# Side-chain replacements in a nanobody against a cyanobacterial HEPN protein

The target was a HEPN domain-containing protein from Cyanophyceae.

Target sequence: MNEYKKLLSLSLEELEIAALLLDREHYRTCLSRSYYSIYYATQALLLSQNLYASTHKGTIRLFGQHFVKTGQFSSEWAKILSDAYELRQLSDYDADFTGTFAEAKKSLEQAKAFVAEVEKLLNAQ

Starting nanobody, numbered sequentially along its chain: QLQLVESGGGLVQAGGSMRLSCAASRNLVGFRLGWHRQAPGKQRELVAKIIVDVADYADSVKGRFTISRDNTKNTVYLQMNSLKVEDTAVYYCAAYSLLSSKTYWGQGTQVTVSS

Folding the sequences together gives this model.
């Protein structure tokens, strides 16, 4: 029961780190941490329904199946999750990707919105 | 939704030390935390802020004041050393929610530094 609350706490810790990184102009790492805040919030959501995924793509797939297809989240949120995953991939592995303030700020704001929507749904239960 | 209550203020001689505490009604993960102060007849000013474990200070207090947080106690602290008469003010705890962008304020605690 409280295990998903631990995952929400990890999500919020990642948001704090991402906000710090934006303040210090570390845009690539801000993008990566913004994704992980979304990831842990999604994992909390899955766990609240006794659903488990051990991979990033599995997490995205189960979120789509159980929360978007059911109407609990619009498809916009699935796109936010999948786009954040791809930006994390670029940030971690593409030597030519530099990241900008605008990209990092947008990603952080989307992460905040996603986590807030997850908290709202979980608190409404 | 978040209540902040400051304590630890009072009267202290110049050169002395004082520690302010700010107790929160819930967990502070996901917040930027800070201390502000307002001297008589002046505007409220930022004294110190912290996010994660990285602190920033106003120039007037650098090296003398330390902000810290204890998430297990839902508390933020301001350790004030080498106090000066110009540090006399009402000190306010502030918490800025990363999720809502809302700022929560305490009621303030008076710090008076006598010469």
């Amino acid at each position: 029961m409280n295990e998903y609350k631990k995952l929400l706490s990890l999500s919020l810790e990642e948001l704090e780190i991402a906000a710090l990184l934006l303040d210090r102009e570390h845009y690539r790492t801000c993008l990566s941490r913004s994704y992980y805040s979304i990831y842990y919030a999604t994992q909390a959501l899955l766990l609240s329904q006794n659903l488990y995924a051990s991979t990033h793509k599995g997490t995205i797939r189960l979120f789509g199946q159980h929360f978007v297809k059911t109407g609990q989240f619009s498809s916009e949120w699935a796109k936010i999750l999948s786009d954040a995953y791809e930006l994390r991939q670029l940030s971690d592995y593409d030597a030519d990707f530099t990241g900008t303030f605008a990209e990092a700020k947008k990603s952080l704001e989307q992460a905040k919105a996603f986590v807030a929507e997850v908290e709202k749904l979980l608190n409404a239960q | 939704q978040l209540q902040l209550v400051e304590s630890g203020g009072g009267l202290v001689q110049a050169g002395g030390s004082m520690r302010l505490s700010c107790a929160a009604s819930r967990n502070l993960v996901g917040f930027r935390l800070g201390w502000h102060r307002q001297a008589p007849g002046k505007q409220r000013e930022l004294v110190a802020k912290i996010i994660v474990d990285v602190a920033d200070y106003a120039d007037s207090v650098k090296g003398r004041f330390t902000i810290s947080r204890d998430n297990t106690k839902n508390t933020v602290y301001l350790q004030m050393n080498s106090l000066k008469v110009e540090d006399t003010a009402v000190y306010y705890c502030a918490a800025y929610s990363l999720l809502s962008s809302k700022t929560y304020w305490g009621q303030g605690t008076q710090v008076t530094v006598s010469s």

All structures and binding outcomes described here were computed, not measured.

Candidate 1. With the nanobody replacements V29→Y and L33→N, both in CDR1, predicted binding improved. V29 had rested against target L12 and E13, and the larger tyrosine kept both contacts while reaching target S9. Position 33 had no lasting contact with the target before or after. Elsewhere, binder V52 lost its backbone hydrogen bond to target E16, and binder L98 lost contact with target K112. The ring's wider coverage was a plausible source of the gain, although N33 may have contributed indirectly. Both replacements entered the working design.

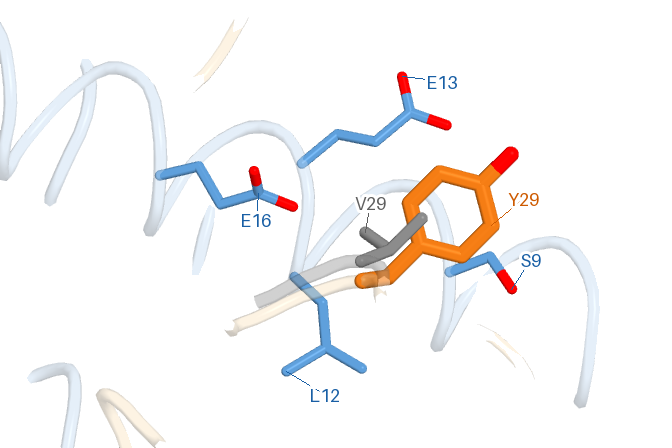
V29→Y beside target S9, L12, E13 and E16, with the old side chain in gray, the new one in orange and target residues in blue. In every panel, a dashed line is a polar contact in that particular model; a bond that most other predictions lack is treated as absent in the text.

Candidate 2. The modelled interaction between the target and the variant carrying G30→I in CDR1 and V52→I in CDR2 suffered badly. Binder G30 had hydrogen-bonded through its backbone to target E16, while V52 lay against target E16, I17 and L20. The variant could not be placed reliably, so its contacts were unknown. Both replacements added bulk near E16, and either might have crowded the site.

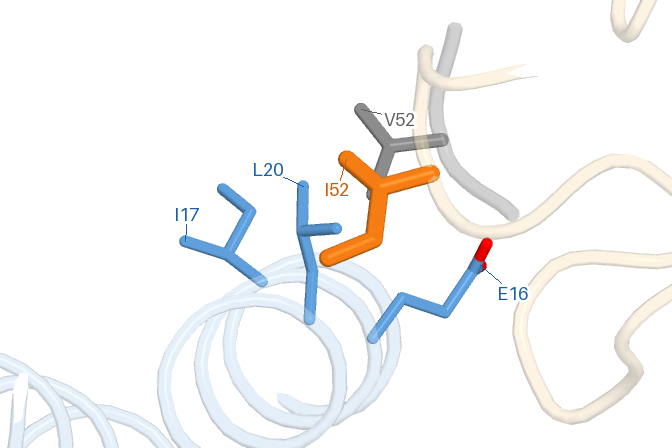
V52→I laid onto the earlier design's pose, with target E16, I17 and L20.

Candidate 3. Relative to the working design, L98→Y and L99→Y in CDR3 greatly weakened the predicted association. Binder L98 had touched target L15, E16 and A19, and L99 had nestled among target L12, L15, K112, V115 and A116. No trustworthy pose emerged for the variant. Two large rings with polar tips may have been a poor match for this mostly nonpolar helical surface.

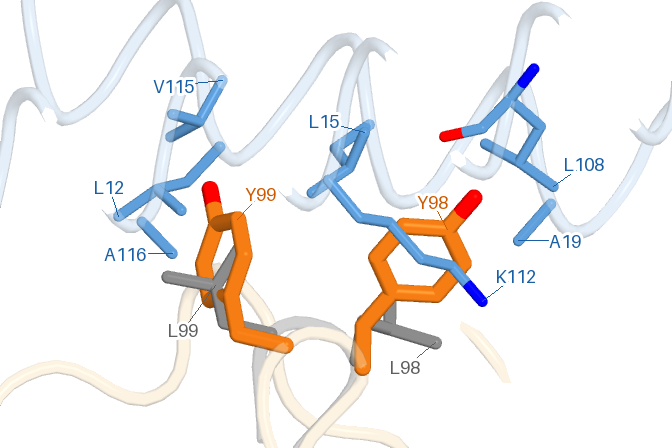
L98→Y and L99→Y overlaid on the earlier pose, near target L12, L15, A19, K112, V115 and A116.

Candidate 4. With Y29→L and G30→Y in CDR1, computed binding fell sharply. The replacements removed the ring that covered target S9, L12 and E13 and put a large side chain where the binder's backbone met target E16. The new arrangement was too uncertain to interpret. Glycine permits close approaches and unusual backbone angles, so its loss was a reasonable suspect, but its effect could not be separated from that of L29.

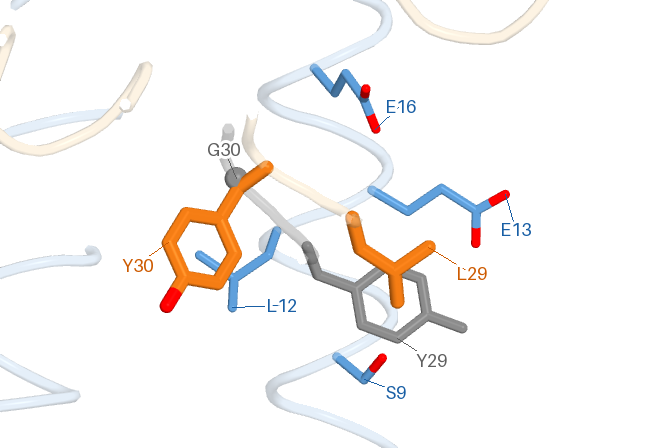
Y29→L and G30→Y with target S9, L12, E13 and E16.

Candidate 5. The interaction between the target and the Y29→G variant was predicted to suffer. Where tyrosine had covered target S9, L12 and E13, glycine only grazed L12 and E16. Binder L98 regained its contact with target K112, but this did not make up the difference. As a single replacement, this candidate showed that the side chain at position 29 mattered, probably through the surface it buried.

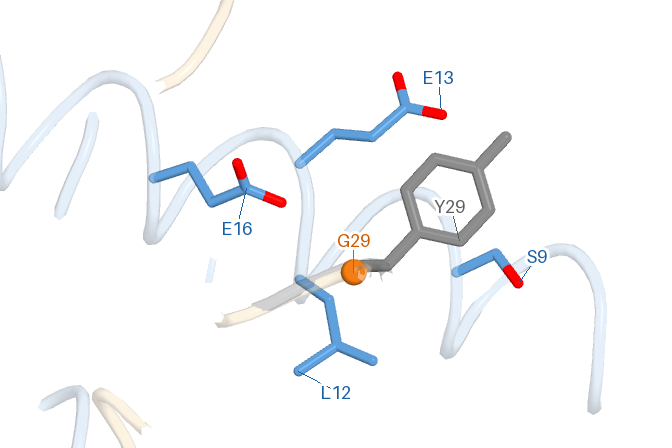
Y29→G next to target S9, L12, E13 and E16.

Candidate 6. Compared with the working design, R26→K and Y29→K in CDR1 weakened the modelled association. Neither residue at position 26 engaged the target steadily. K29 still lay against target L12 and E13, and it added a hydrogen bond to S9 and a salt bridge with E13. Binder L98 also touched target K112 again. Exposed polar bonds compete with water, which may explain why these seemed not to repay the loss of an aromatic ring.

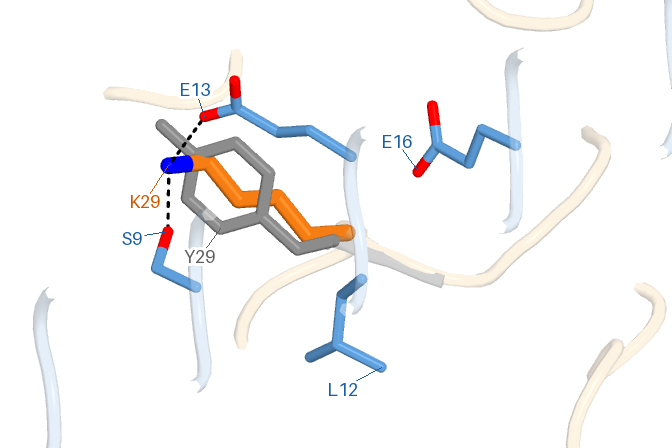
Y29→K alongside target S9, L12, E13 and E16.

Candidate 7. With L98→E and L99→Y, binding was expected to be far weaker. The two CDR3 leucines had together covered a patch that included target L12, L15, A19, V115 and A116, and the variant had no dependable pose to compare with theirs. Burying a carboxylate against hydrocarbon is costly, and the tyrosine may have added a problem of shape. Either could have accounted for the loss.

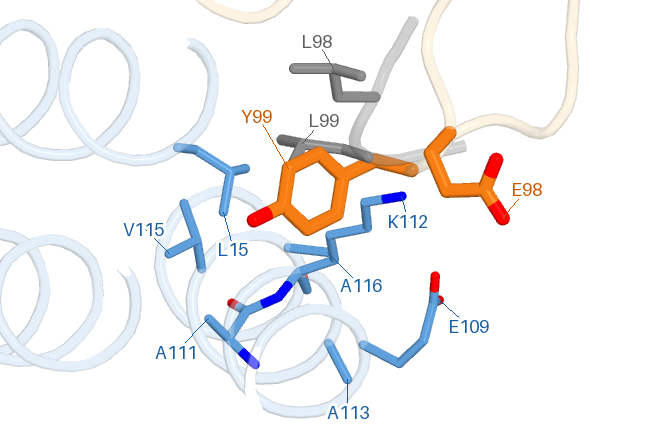
L98→E and L99→Y superimposed on the earlier pose, near target L15, K112, V115 and A116.

Candidate 8. The computed interaction between the target and the S97→R variant deteriorated severely. Binder S97, in CDR3, had made no persistent contact with the target, and the variant could not be positioned with confidence, so contacts did not explain the result. One possibility was that a long, charged side chain disturbed the loop that presented the neighboring L98 and L99.

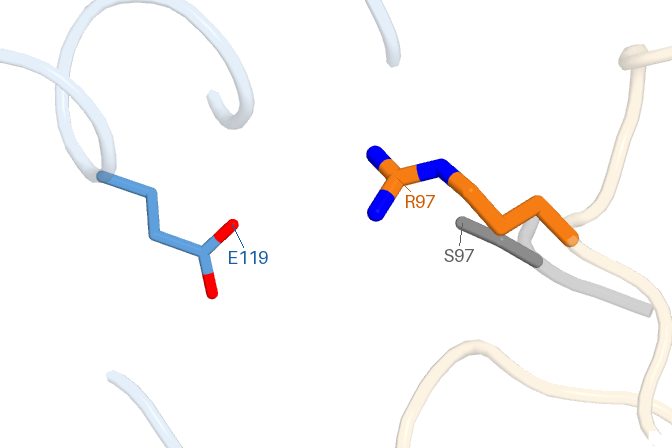
S97→R laid onto the earlier design's pose, with target E119.

Candidate 9. Against the working design, D56→E in CDR2 and L98→E in CDR3 greatly reduced the predicted affinity. D56 had only brushed target R24, whereas E56 formed a salt bridge with it. E98 formed another with target K112 and still touched A19, but gave up the leucine's contacts with L15 and E16. Binder I51 also parted from target E16. Lost packing seemed to outweigh two new charge pairs, although neither replacement was tried alone.

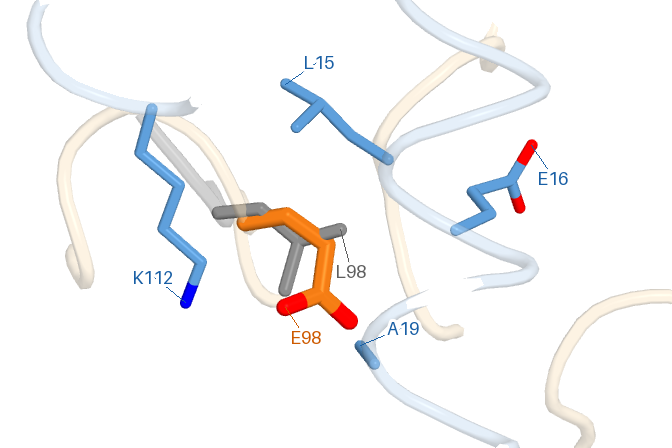
L98→E among target L15, E16, A19 and K112.

Candidate 10. With R32→I in CDR1, modelled binding improved. Arginine had formed a salt bridge with target D23, while isoleucine made no steady contact with the target. Binder I51 shifted from target E16 to D23, binder L98 regained target K112, and binder L99 lost target L15. Binder D56 also came close to the like-charged target D23. These mixed changes did not readily explain the gain, but the salt bridge was evidently dispensable. I32 joined Y29 and N33 in the working design.

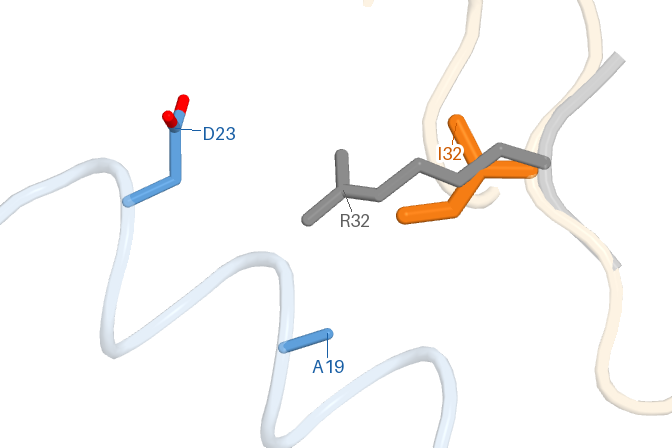
R32→I near target A19 and D23.

Candidate 11. The predicted interaction between the target and the variant with F31→K in CDR1 and D56→L in CDR2 suffered heavily. F31 had made only glancing contact with target E16. D56 had been near target D23 but had also formed a salt bridge with target R24, so leucine removed an attraction along with a possible repulsion. With no reliable pose, the cause remained open: the missing bridge, a CDR1 loop unsettled by lysine, or both.

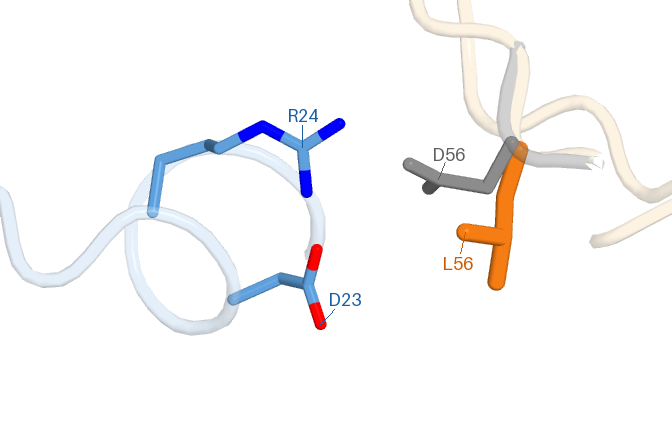
D56→L overlaid on the earlier pose, with target D23 and R24.

Candidate 12. Relative to the working design, Y29→W did not appreciably alter the computed association. Tryptophan kept the contacts with target L12 and E13 and exchanged S9 for E16, while binder V52 recovered its backbone hydrogen bond to target E16. The site apparently accepted a larger aromatic side chain without rewarding it. The working design kept Y29.

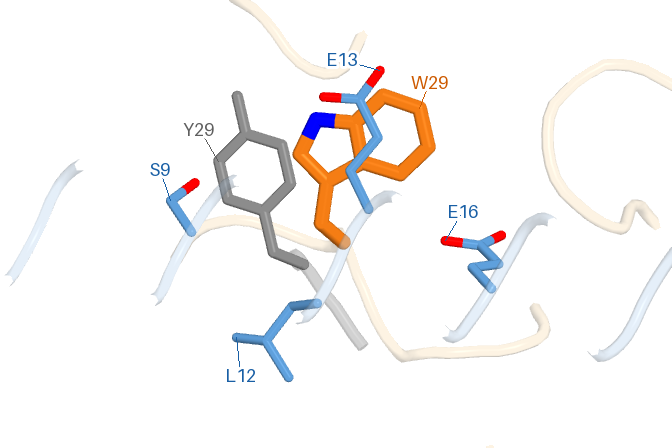
Y29→W beside target S9, L12, E13 and E16.

Candidate 13. With Y29→F in CDR1 and A55→S in CDR2, predicted binding held about steady. Phenylalanine covered target S9, L12 and E13 just as tyrosine had, suggesting that the ring mattered more than its hydroxyl. A55 had only skimmed target R24, and serine made no regular contact. Neither replacement was carried forward.

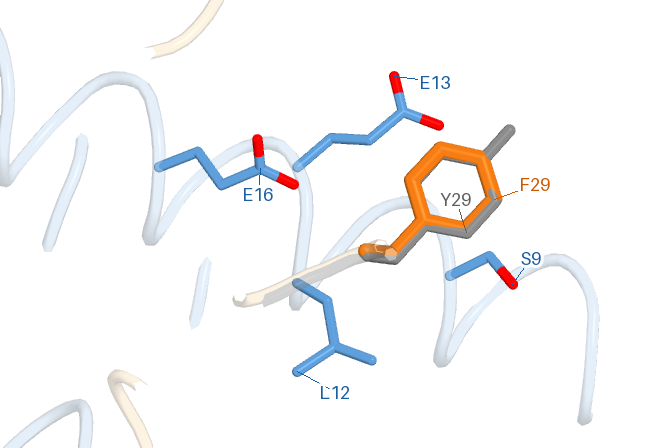
Y29→F with target S9, L12, E13 and E16.

Candidate 14. The interaction between the target and the variant bearing G30→F and D56→Y was modelled as far weaker. The nanobody adopted a different pose. In place of glycine's backbone hydrogen bond to target E16, F30 lay against target L12, L15, K112, V115 and A116, a patch previously occupied by CDR3. Y56 lacked the salt bridge to target R24 and scarcely reached E13. The new nonpolar contacts appeared to be a poor substitute for the original arrangement of the loops.

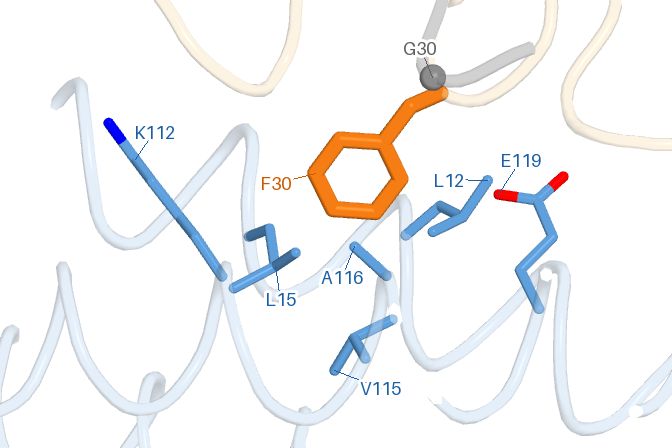
G30→F with the old binder laid onto the new pose, near target L12, L15, K112, V115, A116 and E119.

Candidate 15. Compared with the working design, I51→L and V52→A in CDR2 strengthened the predicted association. I51 had touched target L20 and D23, whereas L51 settled against E16, A19 and L20. A52 kept valine's contacts with target E16, I17 and L20 and restored the backbone hydrogen bond to E16. Binder D56 was also no longer close to target D23. A better-seated loop was a plausible explanation, since the same hydrogen bond had returned without a net gain in candidate 12. Both replacements entered the working design, their separate contributions unknown.

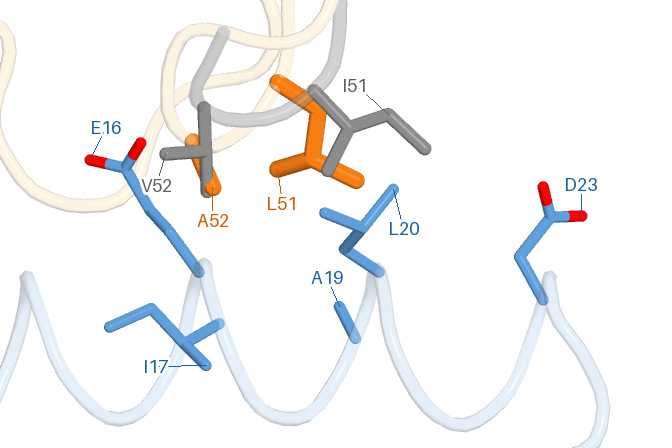
I51→L and V52→A among target E16, I17, A19, L20 and D23.

Candidate 16. With L51→M and L99→Y, computed binding dropped steeply. M51 preserved leucine's contacts with target E16, A19 and L20. Y99 kept target L12, K112 and A116, lost V115, and gained L15 and E119, forming a hydrogen bond with the latter. Meanwhile binder Y29 lost target S9, and binder L98 lost target L15 and K112. The tyrosine may have made room for itself at the expense of other contacts, although a cost from methionine could not be excluded.

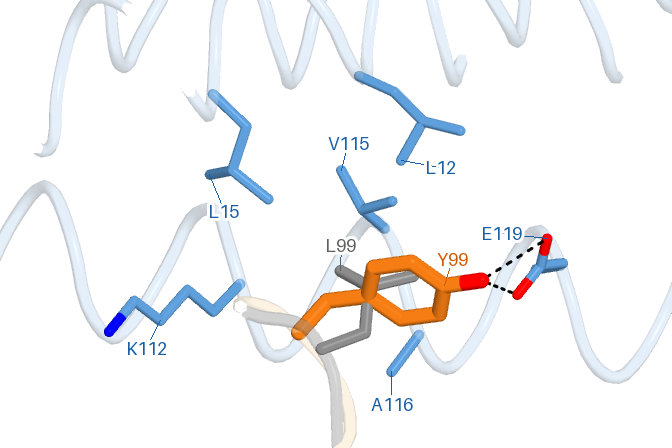
L99→Y with target L12, L15, K112, V115, A116 and E119.

Candidate 17. The interaction between the target and the L99→Q variant was predicted to suffer greatly. Glutamine formed a hydrogen bond to target E119 but retained none of leucine's packing against L12, K112, V115 and A116. Because the two side chains are similar in size and nothing else was replaced, the result pointed to a need for nonpolar character here. The working design kept L99.

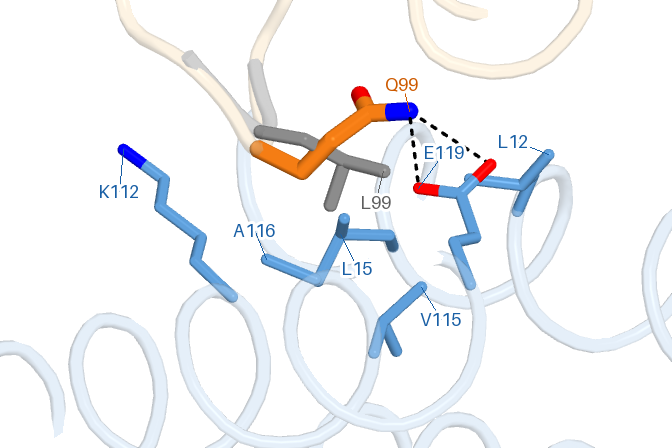
L99→Q near target L12, L15, K112, V115, A116 and E119.

The best design overall was candidate 15, which carried V29→Y, R32→I, L33→N, I51→L and V52→A. It was predicted to bind far better than the starting nanobody, and its interface was modelled with confidence.

Final sequence: QLQLVESGGGLVQAGGSMRLSCAASRNLYGFINGWHRQAPGKQRELVAKILADVADYADSVKGRFTISRDNTKNTVYLQMNSLKVEDTAVYYCAAYSLLSSKTYWGQGTQVTVSS

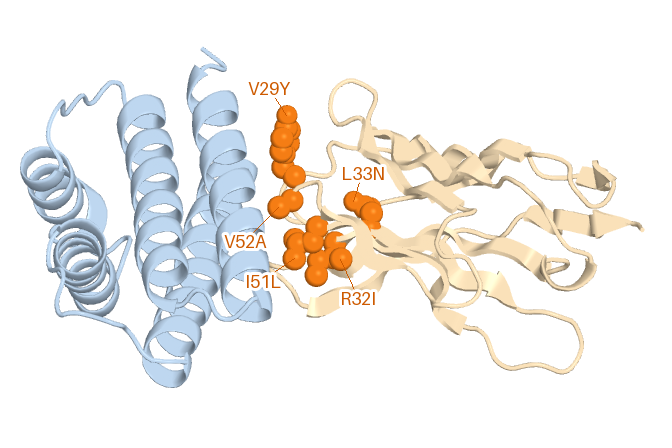
The whole final complex, with the target in pale blue, the binder in pale orange and the side chains that differ from the start as orange spheres.

On this helical target surface, the predictions favored close nonpolar packing around a few polar contacts. At binder position 29 they favored an aromatic ring over target L12 and E13, with tyrosine, phenylalanine and tryptophan about equal. In CDR2 they preferred the pairing of L51 with a small A52, which together covered target E16, I17, A19 and L20, while binder V54 also rested on L20. In CDR3 they favored keeping both leucines, L98 against target L15, E16, A19 and K112, and L99 against target L12, K112, V115 and A116.

Target E16 was the polar center of the final model, bonding to the backbones of binder G30 and A52 and pairing with framework R69. Binder D56 paired with target R24. At binder position 32, by contrast, the predictions preferred isoleucine to an arginine that paired with target D23.

The predictions disfavored glycine at binder position 29, arginine at 97 and glutamine at 99. Every candidate that enlarged G30, replaced D56 or L98, or put tyrosine at 99 also fared much worse, although those replacements always came in pairs. Above all, the predictions argued against trading aromatic or leucine packing for a new salt bridge or hydrogen bond.